The starting design is a nanobody against a peptidylprolyl isomerase from Flavobacteriaceae, and it engages the target through both its loops and its framework.

Target sequence: MKQLLIVLFILPLICGSQENFGVELDSILSKEDAKTFIKSNKDVKGKIIVFNKEKHKTQLAEDLFKLSKGDKKVVKSEYNNTYYKILDKEKKSHNRVSYILFDGKKMTPSEINSKRTKIVALYKKGHKFKDLAKMYSMDLNAGRGGDLGWFEDGKMPPDFENAVKSHSTKDIFTLDINDRNWYYVILKTHDTKKIEEITVLRFSETK

Starting nanobody: QVQLQESGGGLVQAGGSLRLSCAASGNISSINGMGWYRQAPGKEREFVAAIFLEDITNYADSVKGRFTISRDNAKNTVYLQMNSLKPEDTAVYYCASSPLGYWGQGTQVTVSS

Here is the predicted structure of the unmutated complex.
Amino acid sequence: MKQLLIVLFILPLICGSQENFGVELDSILSKEDAKTFIKSNKDVKGKIIVFNKEKHKTQLAEDLFKLSKGDKKVVKSEYNNTYYKILDKEKKSHNRVSYILFDGKKMTPSEINSKRTKIVALYKKGHKFKDLAKMYSMDLNAGRGGDLGWFEDGKMPPDFENAVKSHSTKDIFTLDINDRNWYYVILKTHDTKKIEEITVLRFSETK
Amino acid sequence: QVQLQESGGGLVQAGGSLRLSCAASGNISSINGMGWYRQAPGKEREFVAAIFLEDITNYADSVKGRFTISRDNAKNTVYLQMNSLKPEDTAVYYCASSPLGYWGQGTQVTVSS
């Protein structure tokens, strides 16, 4: 106890913000802590960055992916030290679907349900989903056959993402977003991909 | 929630030009396409043009070569440049989004003879 108090008193006399970063990094355990750090230390211009193992293939990214949550790394250069703190590490789902949208403000629930039942039946008889989308979808994407493309977790509303994740590839299903009057037929066209992502606090200090 | 706000409508003589804008605000990360529909009095709403990620565009046959859709990602704004306007282009033009079906309030375009 006495030795820690003596060290703390000496540190204020020598004081520069740089002597506290090692200790302050150790106390940063979450994204929220990192936001507070950035707000309190505007001189270092900190950022919270997400690295995706499929998109970020640099040597730096590879090195960061080897670290665990809570680990830190310092990259020293001629003009700067750059600090990295791993705040979170997870595998995120990426999904791809095709869809047909009905607007409940333009069509009654009875009409929508009748059309969705017909579409599902036609698809199961061998009609191509892209042709059904061109014919029936009220969405801007109808002309492209309804392909949404790949999307990652956090990009779509939870109800949409949960519905897609709860189905298997080649499943056709309906989804109602009643509070928005959006009514879908969804075809899960691709297997879910799980891609490793890390959330990192990055900041630099000038020499 | 996403809000879509149209602007740039008005009255123009046949052969003239107008530029419509649609600014998107709110939680726009879930939007990968924006575009335009139009509805003339007594007619059903019809597709006009759309732009998606990677600047992939789609046009109705009736407007190809006369209308151009573009995007400014820094402003989250989509533009519809309408050239060689005809009286049959008279309609309320609605901005819309994809895959979540948000709509703007509409802007009137009137093309006089």

Numbering runs sequentially along each chain, without an antibody scheme. The binder's Tyr37, Phe47, Ala50, Phe52, Ala96 and Ser98 gather around Leu140 in a target loop. In CDR3, Pro99 rests on target Tyr99, Leu148 and Met156, while Leu100 and Tyr102 meet target Trp182.

Every structure here, and every gain, loss or tie, is computed rather than measured. Each candidate adds one mutation to the parent, the best design so far.

## Candidate 1: p.Tyr102Leu

Problem: If the parent acquires p.Tyr102Leu in CDR3, which way does binding move?

Solution: Sharply downward, the prediction says. Leucine still touches target Trp182, but binder Gln1 stops packing against target Arg180. An aromatic ring may suit the flat tryptophan better.

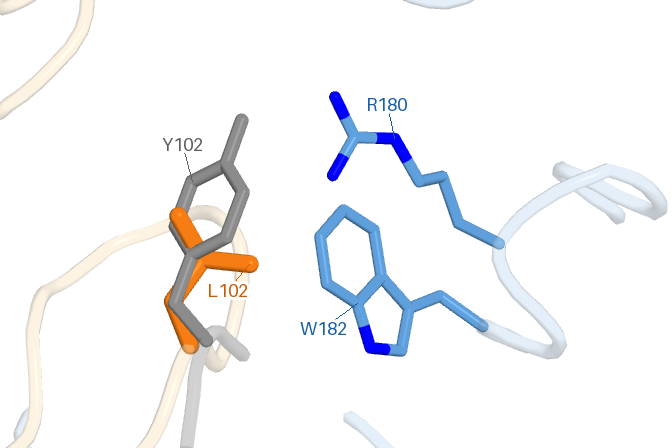
Mutation p.Tyr102Leu, with the old side chain gray, the new one orange, and target Arg180 and Trp182 blue. Throughout, dashed lines are the polar contacts of just the one model drawn; the text counts only contacts that most of the models share.

## Candidate 2: p.Leu100Tyr

Problem: Is binding diminished in the CDR3 variant p.Leu100Tyr?

Solution: Yes, predicted binding is greatly diminished. Tyrosine keeps leucine's contacts with target Pro157 and Trp182 and adds Tyr184, but its hydroxyl may be costly to bury in this largely nonpolar patch.

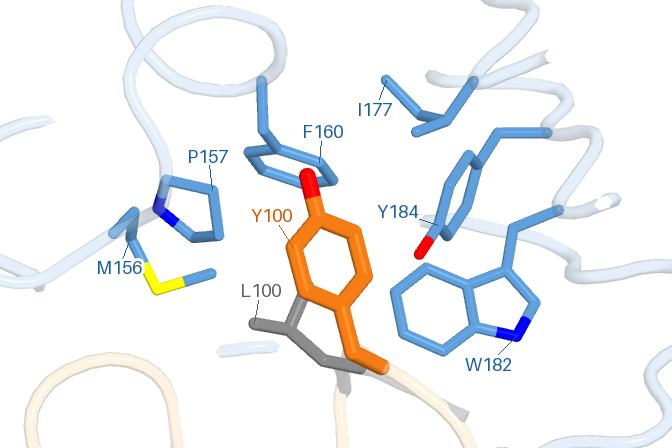
Mutation p.Leu100Tyr beside target Pro157, Trp182 and Tyr184.

## Candidate 3: p.Leu100Phe

Problem: Will the target be bound less tightly after p.Leu100Phe?

Solution: No, more tightly by prediction, and this becomes the parent. Phenylalanine retains target Pro157 and Trp182 and also reaches Met156, Phe160 and Tyr184. A ring with no polar tip seems to fill this hydrophobic pocket better than leucine does.

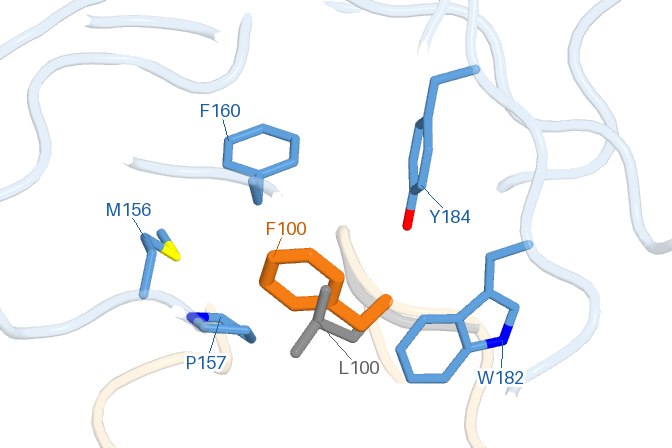
Mutation p.Leu100Phe among target Met156, Pro157, Phe160, Trp182 and Tyr184.

## Candidate 4: p.Ile28Thr

Problem: Suppose CDR1 acquires p.Ile28Thr: where does binding go?

Solution: Probably nowhere; the estimate stays about flat, and the parent stands. Neither residue makes lasting contact with the target, which may be why the added polarity matters little.

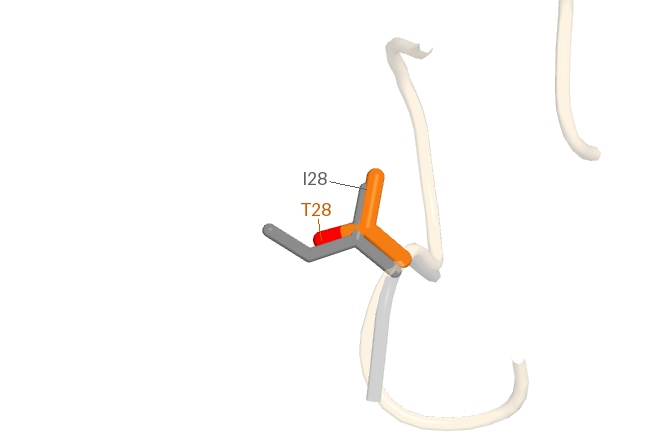
Mutation p.Ile28Thr, with no target residue near enough to draw.

## Candidate 5: p.Pro99Ile

Problem: Does p.Pro99Ile in CDR3 diminish binding?

Solution: Yes, the computed drop is large. Isoleucine keeps target Tyr99 and Leu148, adds Met156 and Phe160, and gains backbone hydrogen bonds to Tyr99 and Asp139. However, binder Ser98 loses its bonds to that same pair, and binder Phe100 leaves target Tyr184. Removing proline's ring may unsettle the loop.

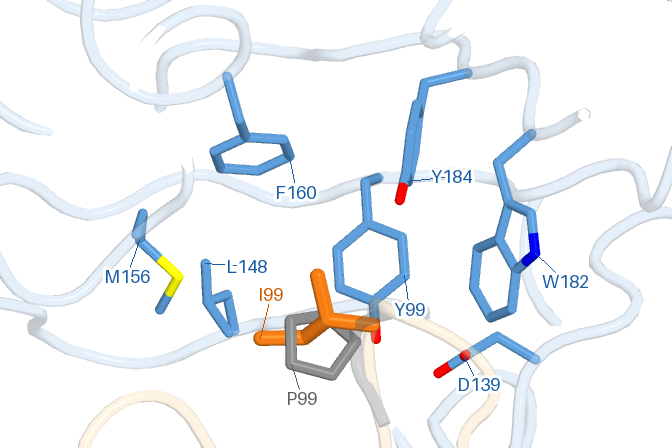
Mutation p.Pro99Ile near target Tyr99, Asp139, Leu148 and Tyr184.

## Candidate 6: p.Phe52Leu

Problem: Is the target held less tightly after p.Phe52Leu in CDR2?

Solution: Yes, far less tightly in the prediction. Phenylalanine lies against target Leu140, Asn141 and Arg144, and its broad ring may be needed to cover them. The leucine variant cannot be placed reliably, so its contacts are unknown.

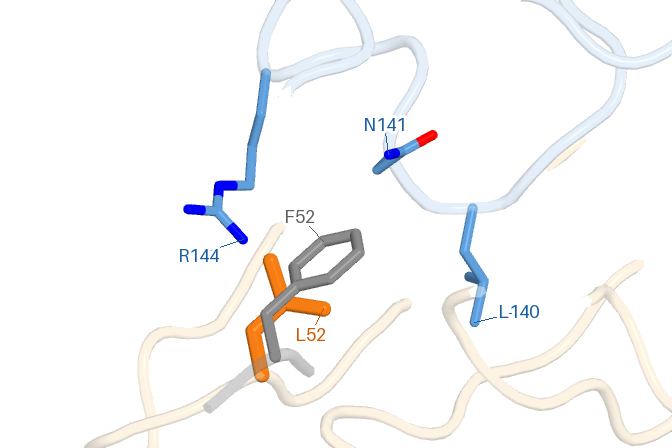
Mutation p.Phe52Leu with target Leu140, Asn141 and Arg144.

## Candidate 7: p.Gly101Pro

Problem: Which direction would binding take if CDR3 acquired p.Gly101Pro?

Solution: Upward, as modelled, and the mutation joins Phe100 in the parent. Glycine's backbone hydrogen bond to target Trp182 gives way to proline's packing against target Leu101 and Trp182. The ring supplies nonpolar surface and may also stiffen the loop.

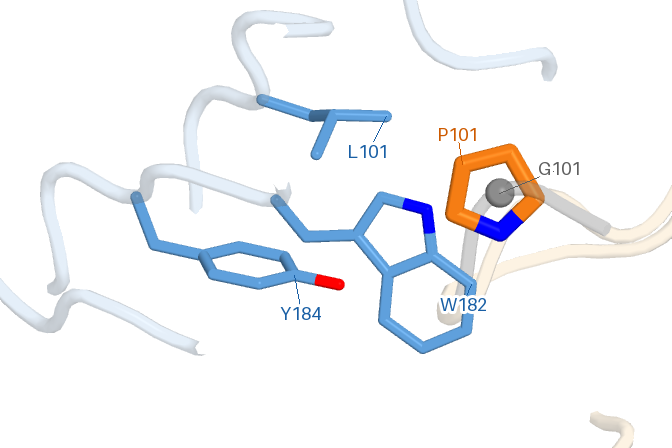
Mutation p.Gly101Pro beside target Leu101, Trp182 and Tyr184.

## Candidate 8: p.Phe100Tyr

Problem: Is binding reduced in the p.Phe100Tyr variant?

Solution: Yes, a reduction is predicted. The ring trades target Met156 for Ile177 and keeps its other partners. The hydroxyl finds no hydrogen bond to the target, again suggesting that this pocket prefers plain hydrocarbon.

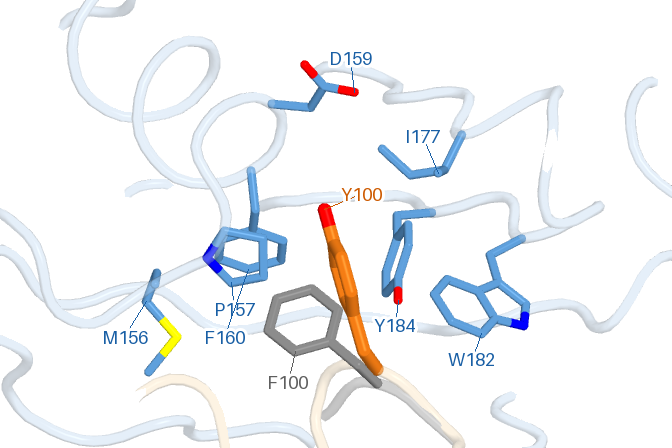
Mutation p.Phe100Tyr among target Met156, Phe160, Ile177 and Trp182.

## Candidate 9: p.Pro99Asn

Problem: Will the nanobody bind less tightly after p.Pro99Asn?

Solution: Yes, it is expected to bind much less tightly. Asparagine preserves the packing against target Tyr99 and Leu148 and adds backbone hydrogen bonds to Tyr99 and Asp139. These contacts do not explain the drop, though lost proline rigidity could.

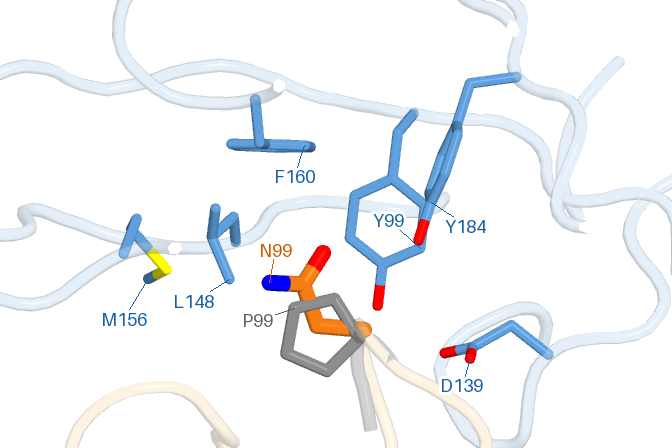
Mutation p.Pro99Asn near target Tyr99, Asp139 and Leu148.

## Candidate 10: p.Ser29Asn

Problem: If the parent takes on p.Ser29Asn in CDR1, how does binding shift?

Solution: Hardly at all in the calculation, so serine stays. Both residues touch target Lys155, but only serine hydrogen-bonds to its backbone. That bond appears to contribute little.

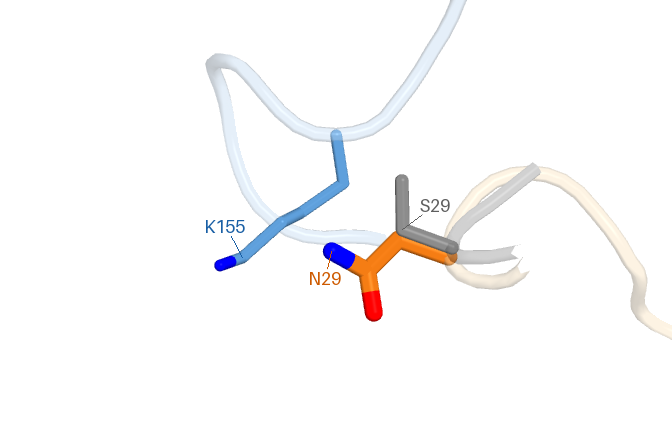
Mutation p.Ser29Asn beside target Lys155.

## Candidate 11: p.Phe100Lys

Problem: Is binding diminished with p.Phe100Lys?

Solution: Yes, predicted binding falls steeply. Lysine still lies along target Met156, Pro157 and Trp182 but gives up Phe160 and Tyr184. A flexible, charged chain is probably a poor match for these aromatic neighbours.

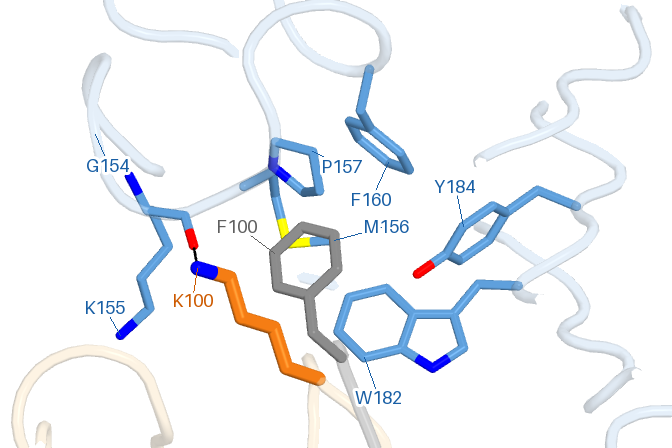
Mutation p.Phe100Lys among target Met156, Pro157, Phe160, Trp182 and Tyr184.

## Candidate 12: p.Pro99Gly

Problem: Does the hold on the target loosen after p.Pro99Gly?

Solution: Yes, the modelled hold is far looser. Glycine makes backbone hydrogen bonds to target Tyr99, Asp139 and Tyr184, but proline's packing against Tyr99 and Leu148 disappears. As with isoleucine and asparagine, a freer backbone is a plausible cost.

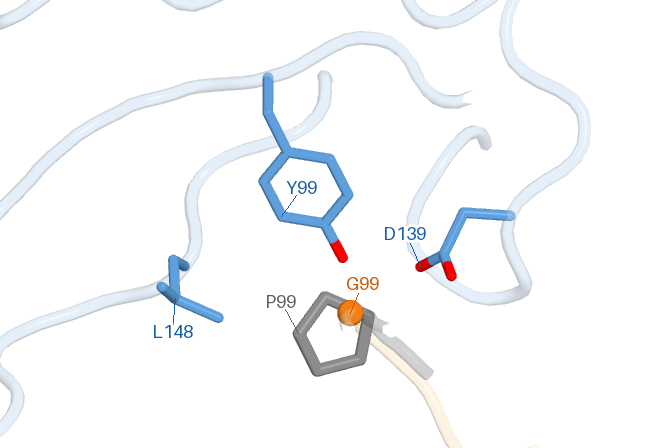
Mutation p.Pro99Gly with target Tyr99, Asp139 and Leu148.

## Candidate 13: p.Ser97Trp

Problem: Were CDR3 to acquire p.Ser97Trp, which way would binding go?

Solution: A long way down, by the estimate. Both residues only graze target Asp139 and Leu140, so their contacts offer no explanation. The bulky tryptophan may crowd the binder's own loop.

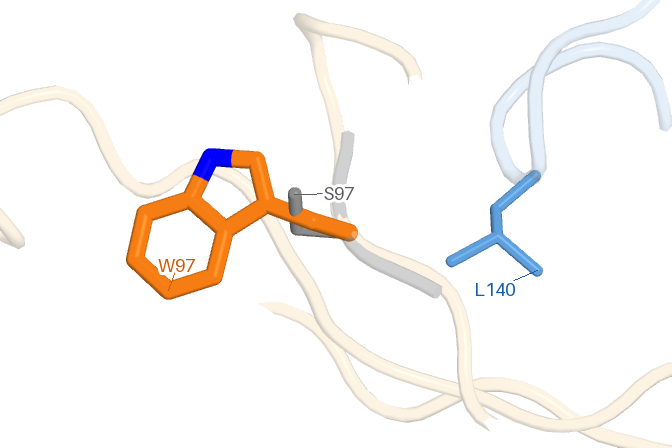
Mutation p.Ser97Trp near target Leu140.

## Candidate 14: p.Phe100Gly

Problem: Is binding weaker in the p.Phe100Gly variant?

Solution: Yes, it is predicted to be far weaker. All of phenylalanine's packing vanishes, replaced by a backbone hydrogen bond to target Asp139. Binder Pro99 also loses target Tyr99 and Tyr184, suggesting that Phe100 helps seat its neighbour.

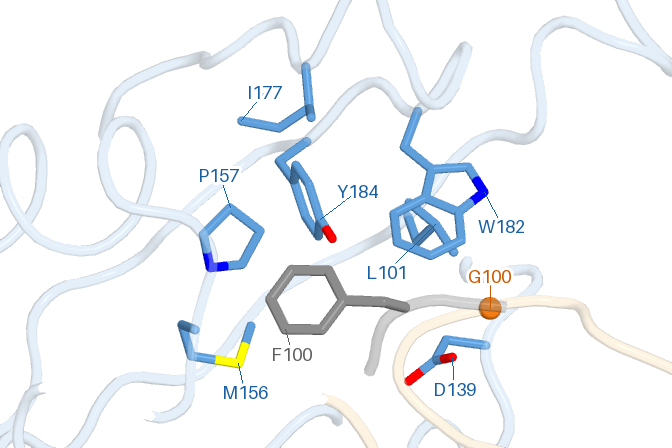
Mutation p.Phe100Gly with target Asp139, Met156, Pro157, Trp182 and Tyr184.

## Candidate 15: p.Gly35Asn

Problem: Will the target be bound less tightly after p.Gly35Asn in CDR1?

Solution: Yes, much less tightly, as computed. Glycine scarcely meets target Leu140, whereas asparagine sits against it. The polar amide may intrude on space the leucine needs.

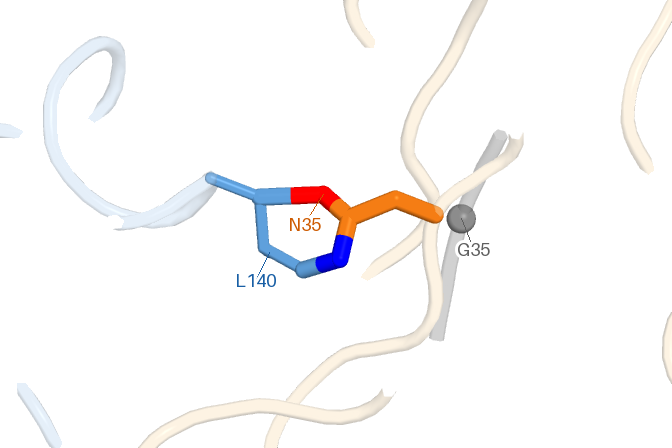
Mutation p.Gly35Asn beside target Leu140.

## Candidate 16: p.Met34Val

Problem: If CDR1 acquires p.Met34Val, where does binding move?

Solution: Most likely nowhere; the prediction is about level, and methionine stays. Both hydrophobic residues only brush target Leu140, so the interface probably changes little.

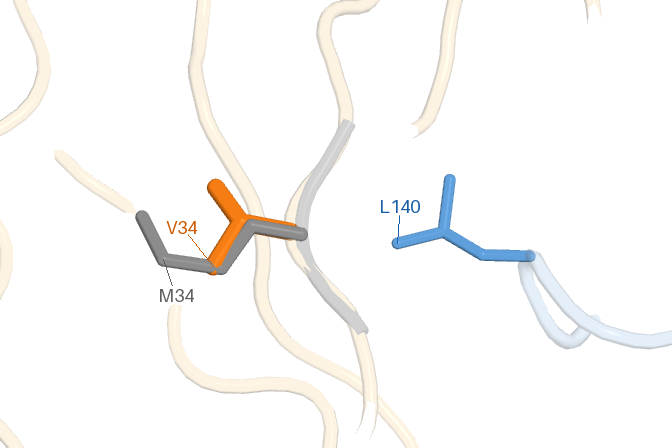
Mutation p.Met34Val near target Leu140.

## What this target wants

The best design carries p.Leu100Phe and p.Gly101Pro. It is predicted to bind far better than the start, and its interface is modelled with confidence.

Final nanobody: QVQLQESGGGLVQAGGSLRLSCAASGNISSINGMGWYRQAPGKEREFVAAIFLEDITNYADSVKGRFTISRDNAKNTVYLQMNSLKPEDTAVYYCASSPFPYWGQGTQVTVSS

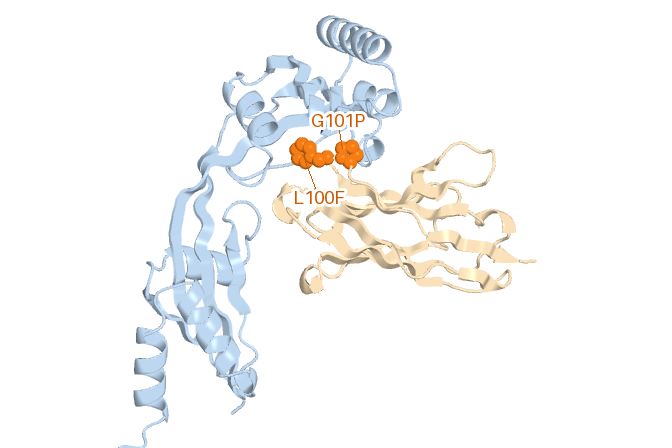
The final complex, with the target pale blue, the binder pale orange, and the side chains changed by p.Leu100Phe and p.Gly101Pro as orange spheres.

The predictions favor a nonpolar, probably stiff Pro99–Phe100–Pro101 stretch in the binder's CDR3. Phenylalanine suits the target pocket of Met156, Pro157, Phe160, Trp182 and Tyr184 better than leucine, tyrosine, lysine or glycine does. Proline beats every replacement tried at position 99, even those making extra hydrogen bonds, and beats glycine at 101. At 102, tyrosine is preferred to leucine against target Trp182.

Around target Leu140, the predictions favor keeping the binder's aromatic Phe52 and its small Gly35 and Ser97. Binder positions 28, 29 and 34 tolerate the mutations tried, without benefit. The changes to avoid are polarity or charge at 100, losing the ring at 52, 99, 100 or 102, and added bulk at 35 or 97.